The binder covers a mostly helical surface of a DUF1507 domain-containing protein from Lactobacillales. Two stretches of the target chain meet there, presenting aliphatic and aromatic side chains among lysines and acidic residues.

Target sequence: MNDSKTVGVLKKNADNIYQLILRQKEHLCLAQCPAFEEVIDTQLFGLSKQLDFAVQIGKIDEDKSHEILNHLEKALNEVYQESHEIIKKEKLNETTKTTD

Starting nanobody (VHH): QVQLQESGGGLVAAGGSLRLSCAASGNTSSINYMGWYRQAPGKERELVASIFSDGITKYADSVKGRFTISRDNAKNTVYLAMASLKPEDTAVYYCAAGLSWLEAIFNPNDLGGGYWGQGTQVTVSS

Structure prediction before any mutation:
């Protein structure tokens, strides 16, 4: 019963970060929103400390903690890769125009 | 509130291919991942492949490189393309849907109250 509440809070916090990442992926505003990276990195760091604590007090297995963080990092890396490609295409187009 | 309907099973010779389909209907807006499990006679049910709402996929080691999971979001349908089939792939294949990617991590065999299809038989003859 107490374990269910602690895990429930961790799940909600992890899912909140996941939903924030998905919103950025849909809108692809990372290149236009330079603060996004800082906000997400701060949120992930906070979650990692919450998970570390929960592991230390025996509320969650360490492998579950790793799986949660790995899933979020994969989702975030997909957003970064998409943003990087957009920025690269914009710079290439800009270079082409200035040489005309 | 979610109904899952599998199709595409059958009998196929070793080395052959099949494509399974699983259509979801009902209140599907809360589904966060879908996947395929299989159960051979006398064996425990095992994960074959799963796909999350963000497109991330997972595969059992025994099927990597041979099976491909995909999703049609417009039709709420998940597909499992099975190639290079072996007699050991013979099993009842179940479609499953989970409410949360976290439930897939915490309760991989139960989905934390997720949904299951009726199953479709795949038989690979030697």
């Amino acid at each position: 019963m107490n374990d269910s509440k602690t895990v429930g809070v961790l799940k909600k916090n992890a899912d909140n970060i996941y939903q924030l990442i998905l919103r950025q992926k849909e809108h692809l505003c990372l290149a236009q929103c330079p603060a996004f990276e800082e906000v997400i990195d701060t949120q992930l760091f906070g979650l990692s400390k919450q998970l570390d604590f929960a592991v230390q007090i025996g509320k969650i297995d360490e492998d579950k903690s790793h799986e949660i963080l790995n899933h979020l990092e994969k989702a975030l890396n997909e957003v970064y890769q998409e943003s990087h490609e957009i920025i690269k295409k914009e710079k290439l187009n800009e270079t082409t125009k200035t040489t005309d | 509130q979610v109904q899952l309907q599998e199709s595409g099973g059958g009998l196929v010779a070793a080395g052959g291919s099949l494509r399974l389909s699983c259509a979801a209907s009902g209140n599907t807006s809360s589904i966060n991942y879908m996947g395929w499990y299989r159960q051979a006679p006398g064996k425990e049910r095992e994960l074959v492949a799963s796909i999350f709402s963000d497109g991330i996929t997972k595969y059992a080691d025994s099927v990597k490189g041979r099976f491909t999971i995909s999703r049609d979001n417009a039709k709420n349908t998940v597909y499992l393309a099975m190639a290079s089939l072996k007699p050991e792939d013979t099993a009842v294949y179940y479609c499953a849907a989970g409410l949360s990617w976290l439930e897939a991590i915490f309760n991989p065999n139960d989905l934390g109250g997720g949904y299951w299809g009726q199953g479709t038989q795949v038989t690979v003859s030697s």

All structures and changes in binding described here are computed, with none measured. Numbering runs sequentially along each chain, not by an antibody scheme.

At the start, the binder's CDR3 lays Trp101, Leu102, Ile105 and Phe106 around target Ile68, while its Glu103 forms a salt bridge with target Lys11. From CDR2, Phe52 rests on target His71, Asp54 hydrogen-bonds to target Tyr18, and Ile56 lies against target Lys74.

## Variant 1: K58Y/F106D

K58Y/F106D is predicted to bind more weakly than the starting design. Binder Lys58 in CDR2 only grazes target Glu67, whereas Phe106 sits among target Val7, Lys11, Ile60 and Ile68. The variant has no reliable pose. A carboxylate probably suits that greasy patch poorly, though Tyr58 may share the blame.

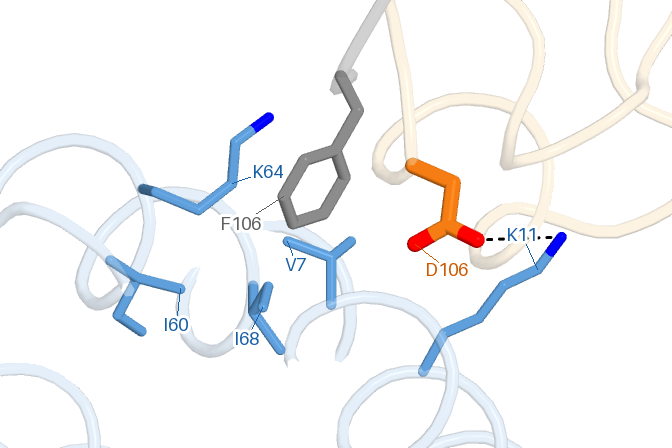
F106D beside target Val7, Lys11, Ile60 and Ile68, with the old side chain gray, the new one orange and target residues blue. These views use one predicted model apiece and draw its polar contacts as dashes; only those that persist from model to model count as bonds in the text.

## Variant 2: I56H/I105D

I56H/I105D underperforms the starting design in silico. Originally, binder Ile56 meets target Lys74, and Ile105 lies across target Lys64, Glu67 and Ile68, with a backbone hydrogen bond to Lys64. The new contacts are uncertain, but Asp105 would replace nonpolar surface with a charge that Glu67 could repel.

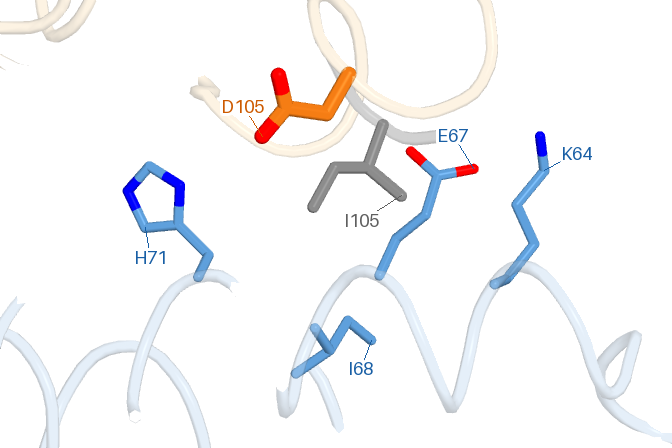
I105D overlaid on the earlier pose, with target Lys64, Glu67, Ile68 and His71.

## Variant 3: N32K/L99Y

N32K/L99Y is predicted to bind more tightly and becomes the current lead. Binder Asn32 in CDR1 brushes target Tyr18, while its replacement holds no lasting contact. Position 99 in CDR3 has none before or after, so direct contacts do not explain the gain.

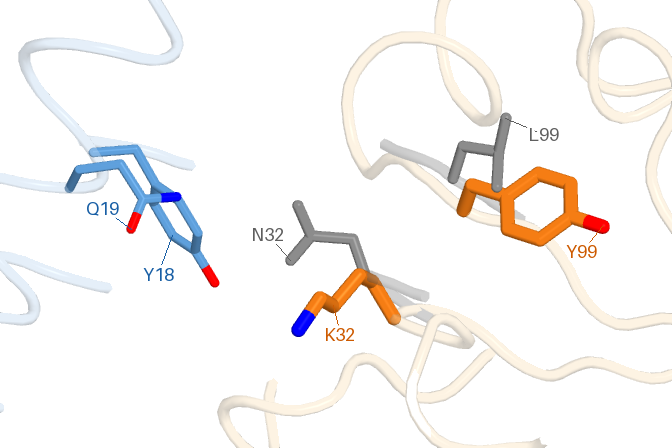
N32K/L99Y with target Tyr18 and Gln19.

## Variant 4: L102G/I105P

With L102G/I105P, predicted binding is far weaker than in the current lead. Binder Leu102 normally fits against target Lys11, Ala14, Asp15 and Ile68, and Ile105 against target Lys64, Glu67 and Ile68. Glycine removes a side chain and proline constrains the backbone, so the pair may cost both contact surface and loop shape. The variant cannot be placed with confidence.

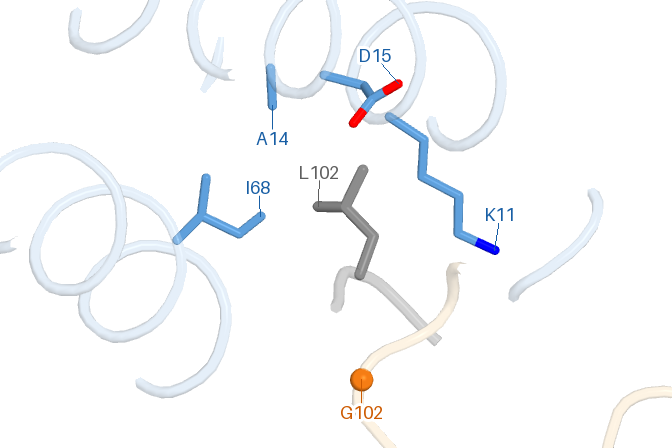
L102G overlaid on the earlier pose, with target Lys11, Ala14, Asp15 and Ile68.

## Variant 5: F52N/F106E

F52N/F106E underperforms by a wide margin in silico. The binder gives up two aromatic rings, Phe52 on target His71 and Phe106 in the patch around target Val7, Ile60 and Ile68. No dependable pose emerges. Polar replacements presumably cover these surfaces badly, although their separate costs are unknown.

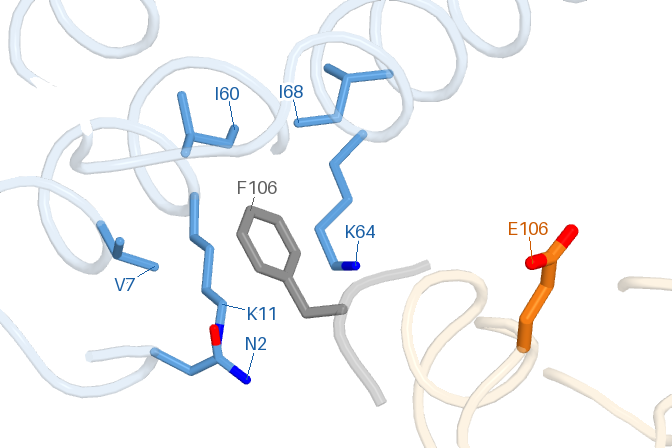
F106E overlaid on the earlier pose, with target Val7, Lys11, Ile60, Lys64 and Ile68.

## Variant 6: D110N/G112D

D110N/G112D leaves predicted binding about the same and is not kept. The pair effectively moves a negative charge along CDR3, between binder positions that have no stable contact with the target in either design.

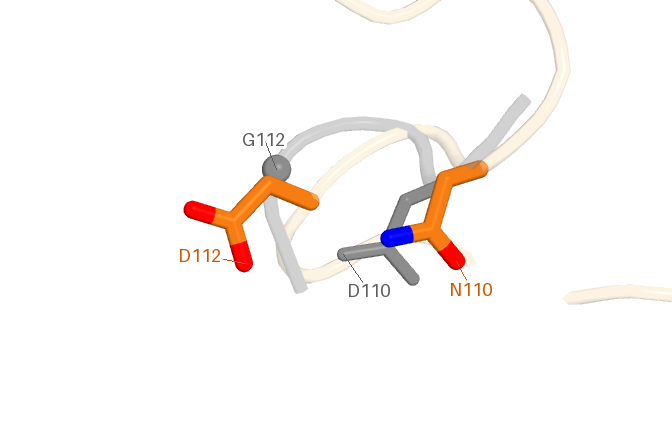
D110N/G112D, with no target residue close enough to draw.

## Variant 7: A104G/D110N

A104G/D110N greatly outperforms the current lead in silico and replaces it. Neither CDR3 position engages the target steadily, before or after, but contacts shift elsewhere. Binder Ile56 gains target Asn70 and binder Ile105 gains target His71, while binder Asp54 loses its hydrogen bond and packing with target Tyr18.

Glycine allows backbone angles that alanine disfavors, which may let the loop settle better. D110N made no evident difference alongside G112D, hinting that A104G matters here, but neither mutation is tested alone.

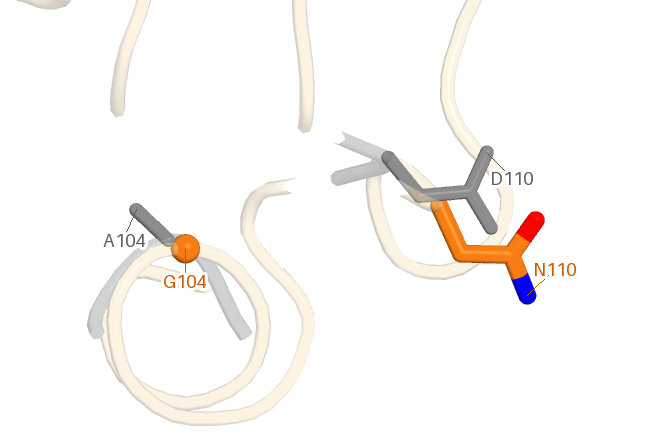
A104G/D110N, with no target residue near enough to show.

## Variant 8: D54S/W101V

D54S/W101V is predicted to bind much more weakly. In the current lead, binder Asp54 hydrogen-bonds to target His71 and touches Lys74. Binder Trp101 spans target Ala14, Tyr18, Ile68, His71 and Leu72 and hydrogen-bonds to Asp15. Valine has neither the indole's reach nor its hydrogen-bond donor, a likely source of the loss. However, the new pose is unresolved and Ser54 may contribute.

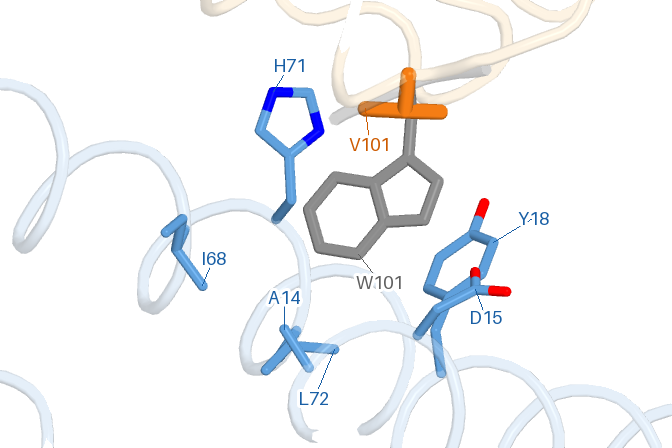
W101V overlaid on the earlier pose, with target Ala14, Asp15, Tyr18, Ile68, His71 and Leu72.

## Variant 9: N107Y

N107Y alone underperforms severely in silico. Binder Asn107 in CDR3 makes only glancing contact with target Lys11, which does not account for so large a loss. Tyrosine might crowd the interface or disturb the loop, but there is no trustworthy pose to check this against.

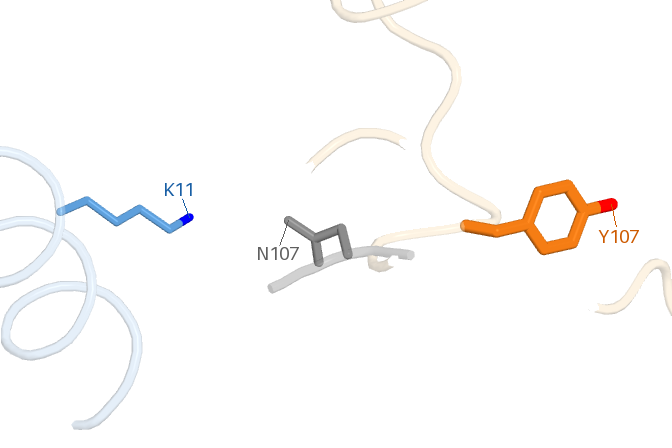
N107Y overlaid on the earlier pose, with target Lys11.

## Variant 10: G98L

G98L is predicted to bind more tightly and is carried forward. Neither glycine nor leucine at this CDR3 position holds a contact with the target. Leucine could steady the base of the loop, though the contacts offer no explanation.

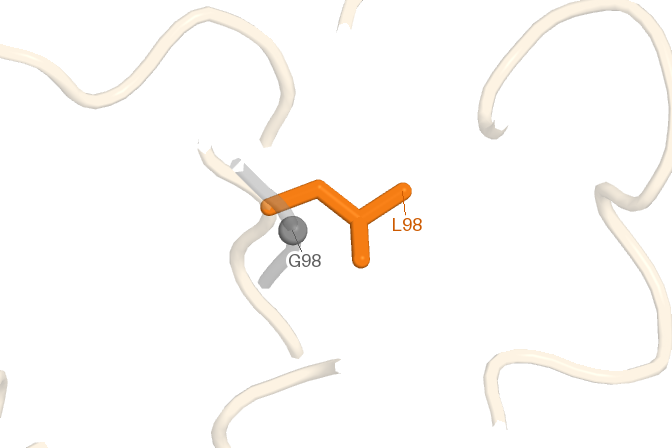
G98L, with no target residue within drawing range.

## Variant 11: I56T

I56T underperforms the current lead in silico. Binder Ile56 lies against target Asn70, His71 and Lys74, whereas Thr56 offers just a hydrogen bond to Lys74. That bond apparently does not repay the lost nonpolar contact.

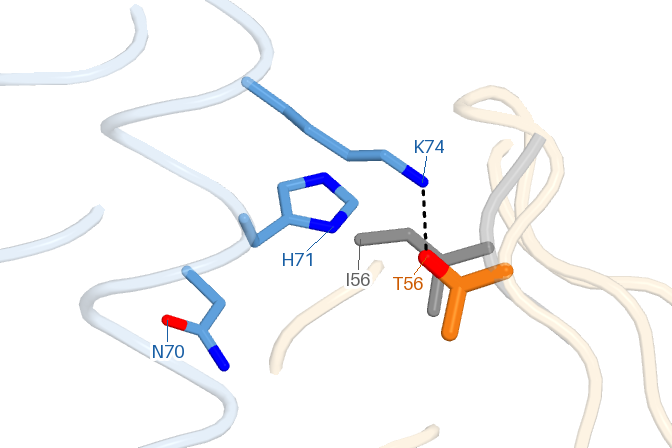
I56T with target Asn70, His71 and Lys74.

## Variant 12: F106M

F106M performs about as well as the current lead in silico and is not adopted. Binder Phe106 touches target Val7, Lys11, Ile60, Lys64 and Ile68. Met106 retains Ile60 and Lys64 and adds a backbone hydrogen bond to the latter. This suggests that a sizeable hydrophobic side chain can serve here without being aromatic.

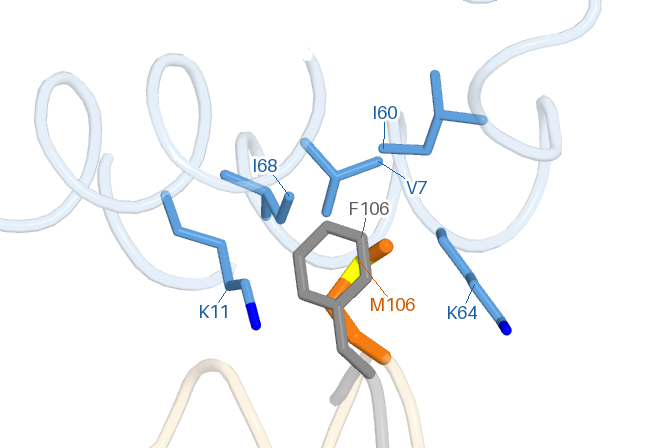
F106M with target Val7, Lys11, Ile60, Lys64 and Ile68.

## Variant 13: I56D

I56D is predicted to bind far more weakly. Binder Asp56 forms a salt bridge with target Lys74, and binder Asp54 gains packing against target His71, but the isoleucine's fit along Asn70, His71 and Lys74 is gone. As with threonine, a polar link seems a poor substitute, and the cost of stripping water from a carboxylate may deepen the loss.

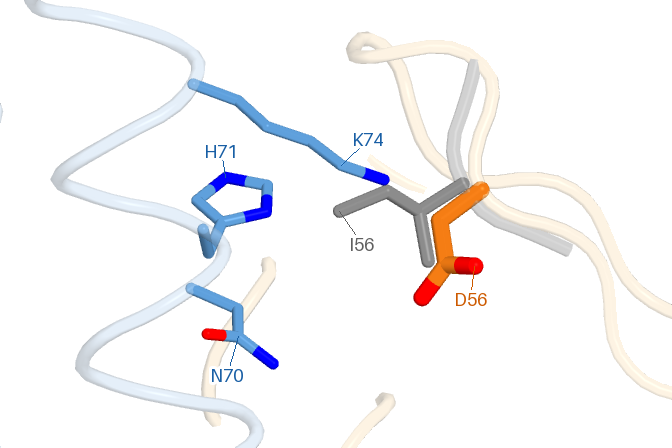
I56D with target Asn70, His71 and Lys74.

## Variant 14: F52R/F106E

In silico, F52R/F106E falls far below the current lead. Charges replace the binder's rings on target His71 and in the patch around target Val7, Ile60 and Ile68, and no convincing pose results. Target Lys11 and Lys64 border that patch, yet every variant with an acid at binder position 106 fares poorly, albeit always with a second mutation.

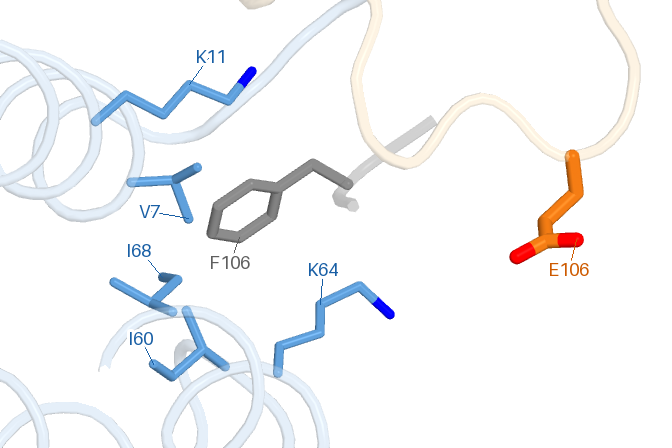
F106E overlaid on the earlier pose, among target Val7, Lys11, Ile60, Lys64 and Ile68.

## Variant 15: F52M/S53K

Much weaker binding is predicted for F52M/S53K. Binder Phe52 rests on target His71, while Ser53 skims target Tyr18, and their replacements cannot be located reliably. Methionine may miss a ring-to-ring contact, or the long, charged lysine may fit badly next door.

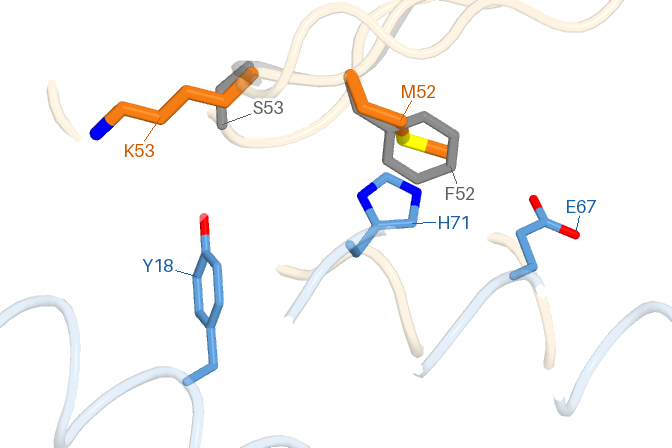
F52M/S53K overlaid on the earlier pose, with target Tyr18, Glu67 and His71.

## Variant 16: F52L/L102I

F52L/L102I underperforms heavily in silico, although both positions stay hydrophobic. The binder loses its flat ring against target His71, and the branch point moves in the side chain facing target Lys11, Ala14, Asp15 and Ile68. The resulting pose is uncertain, but shape appears to matter at one or both sites.

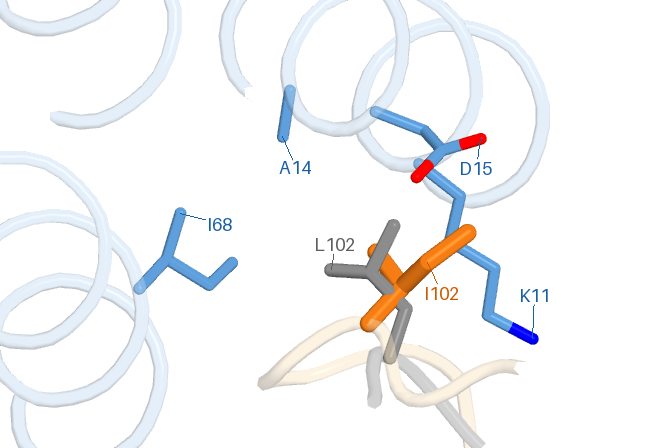
L102I overlaid on the earlier pose, with target Lys11, Ala14, Asp15 and Ile68.

## Variant 17: K32R

K32R makes little difference to predicted binding, so the current lead stays. Binder Lys32 now lightly touches target Tyr18 and Leu22. Arg32 settles against Tyr18, while binder Lys58 loses its packing with target Glu67, and the two changes may offset each other.

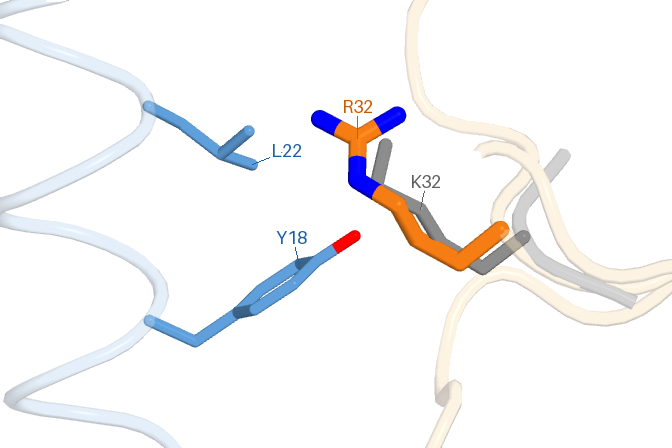
K32R with target Tyr18 and Leu22.

## The resulting design

The best design carries N32K/G98L/L99Y/A104G/D110N. It is predicted to bind far more tightly than the start, and its interface is modelled with confidence.

Final sequence: QVQLQESGGGLVAAGGSLRLSCAASGNTSSIKYMGWYRQAPGKERELVASIFSDGITKYADSVKGRFTISRDNAKNTVYLAMASLKPEDTAVYYCAALYSWLEGIFNPNNLGGGYWGQGTQVTVSS

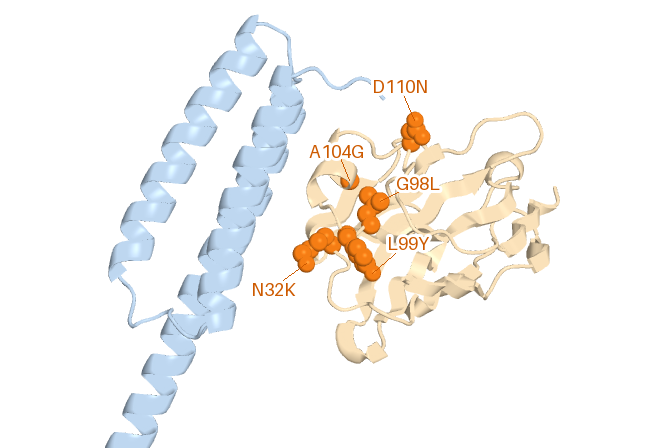
The final complex, with the target pale blue, the binder pale orange and side chains that differ from the start as orange spheres.

## What this target wants

The predictions favor a hydrophobic CDR3 cluster around target Ile68. In the binder, that means tryptophan at 101, which also hydrogen-bonds to target Asp15, leucine at 102, isoleucine at 105, and phenylalanine or methionine at 106. In CDR2 they favor phenylalanine at 52 against target His71 and isoleucine at 56 along target Asn70, His71 and Lys74. Of these positions, only 56 and 106 are tested singly. Polar links complete the modelled interface, joining binder Glu103, Lys58 and Asp54 to target Lys11, Glu67 and His71, respectively.

The predictions argue against trading hydrophobic contacts for polar or charged ones, even near a target lysine. They also disfavor tyrosine at binder position 107 and variants that shrink or reshape residues 52, 101, 102 or 105. Every predicted gain comes from positions with little or no direct contact, so the favored approach is to preserve the contacting side chains and vary the loop residues around them.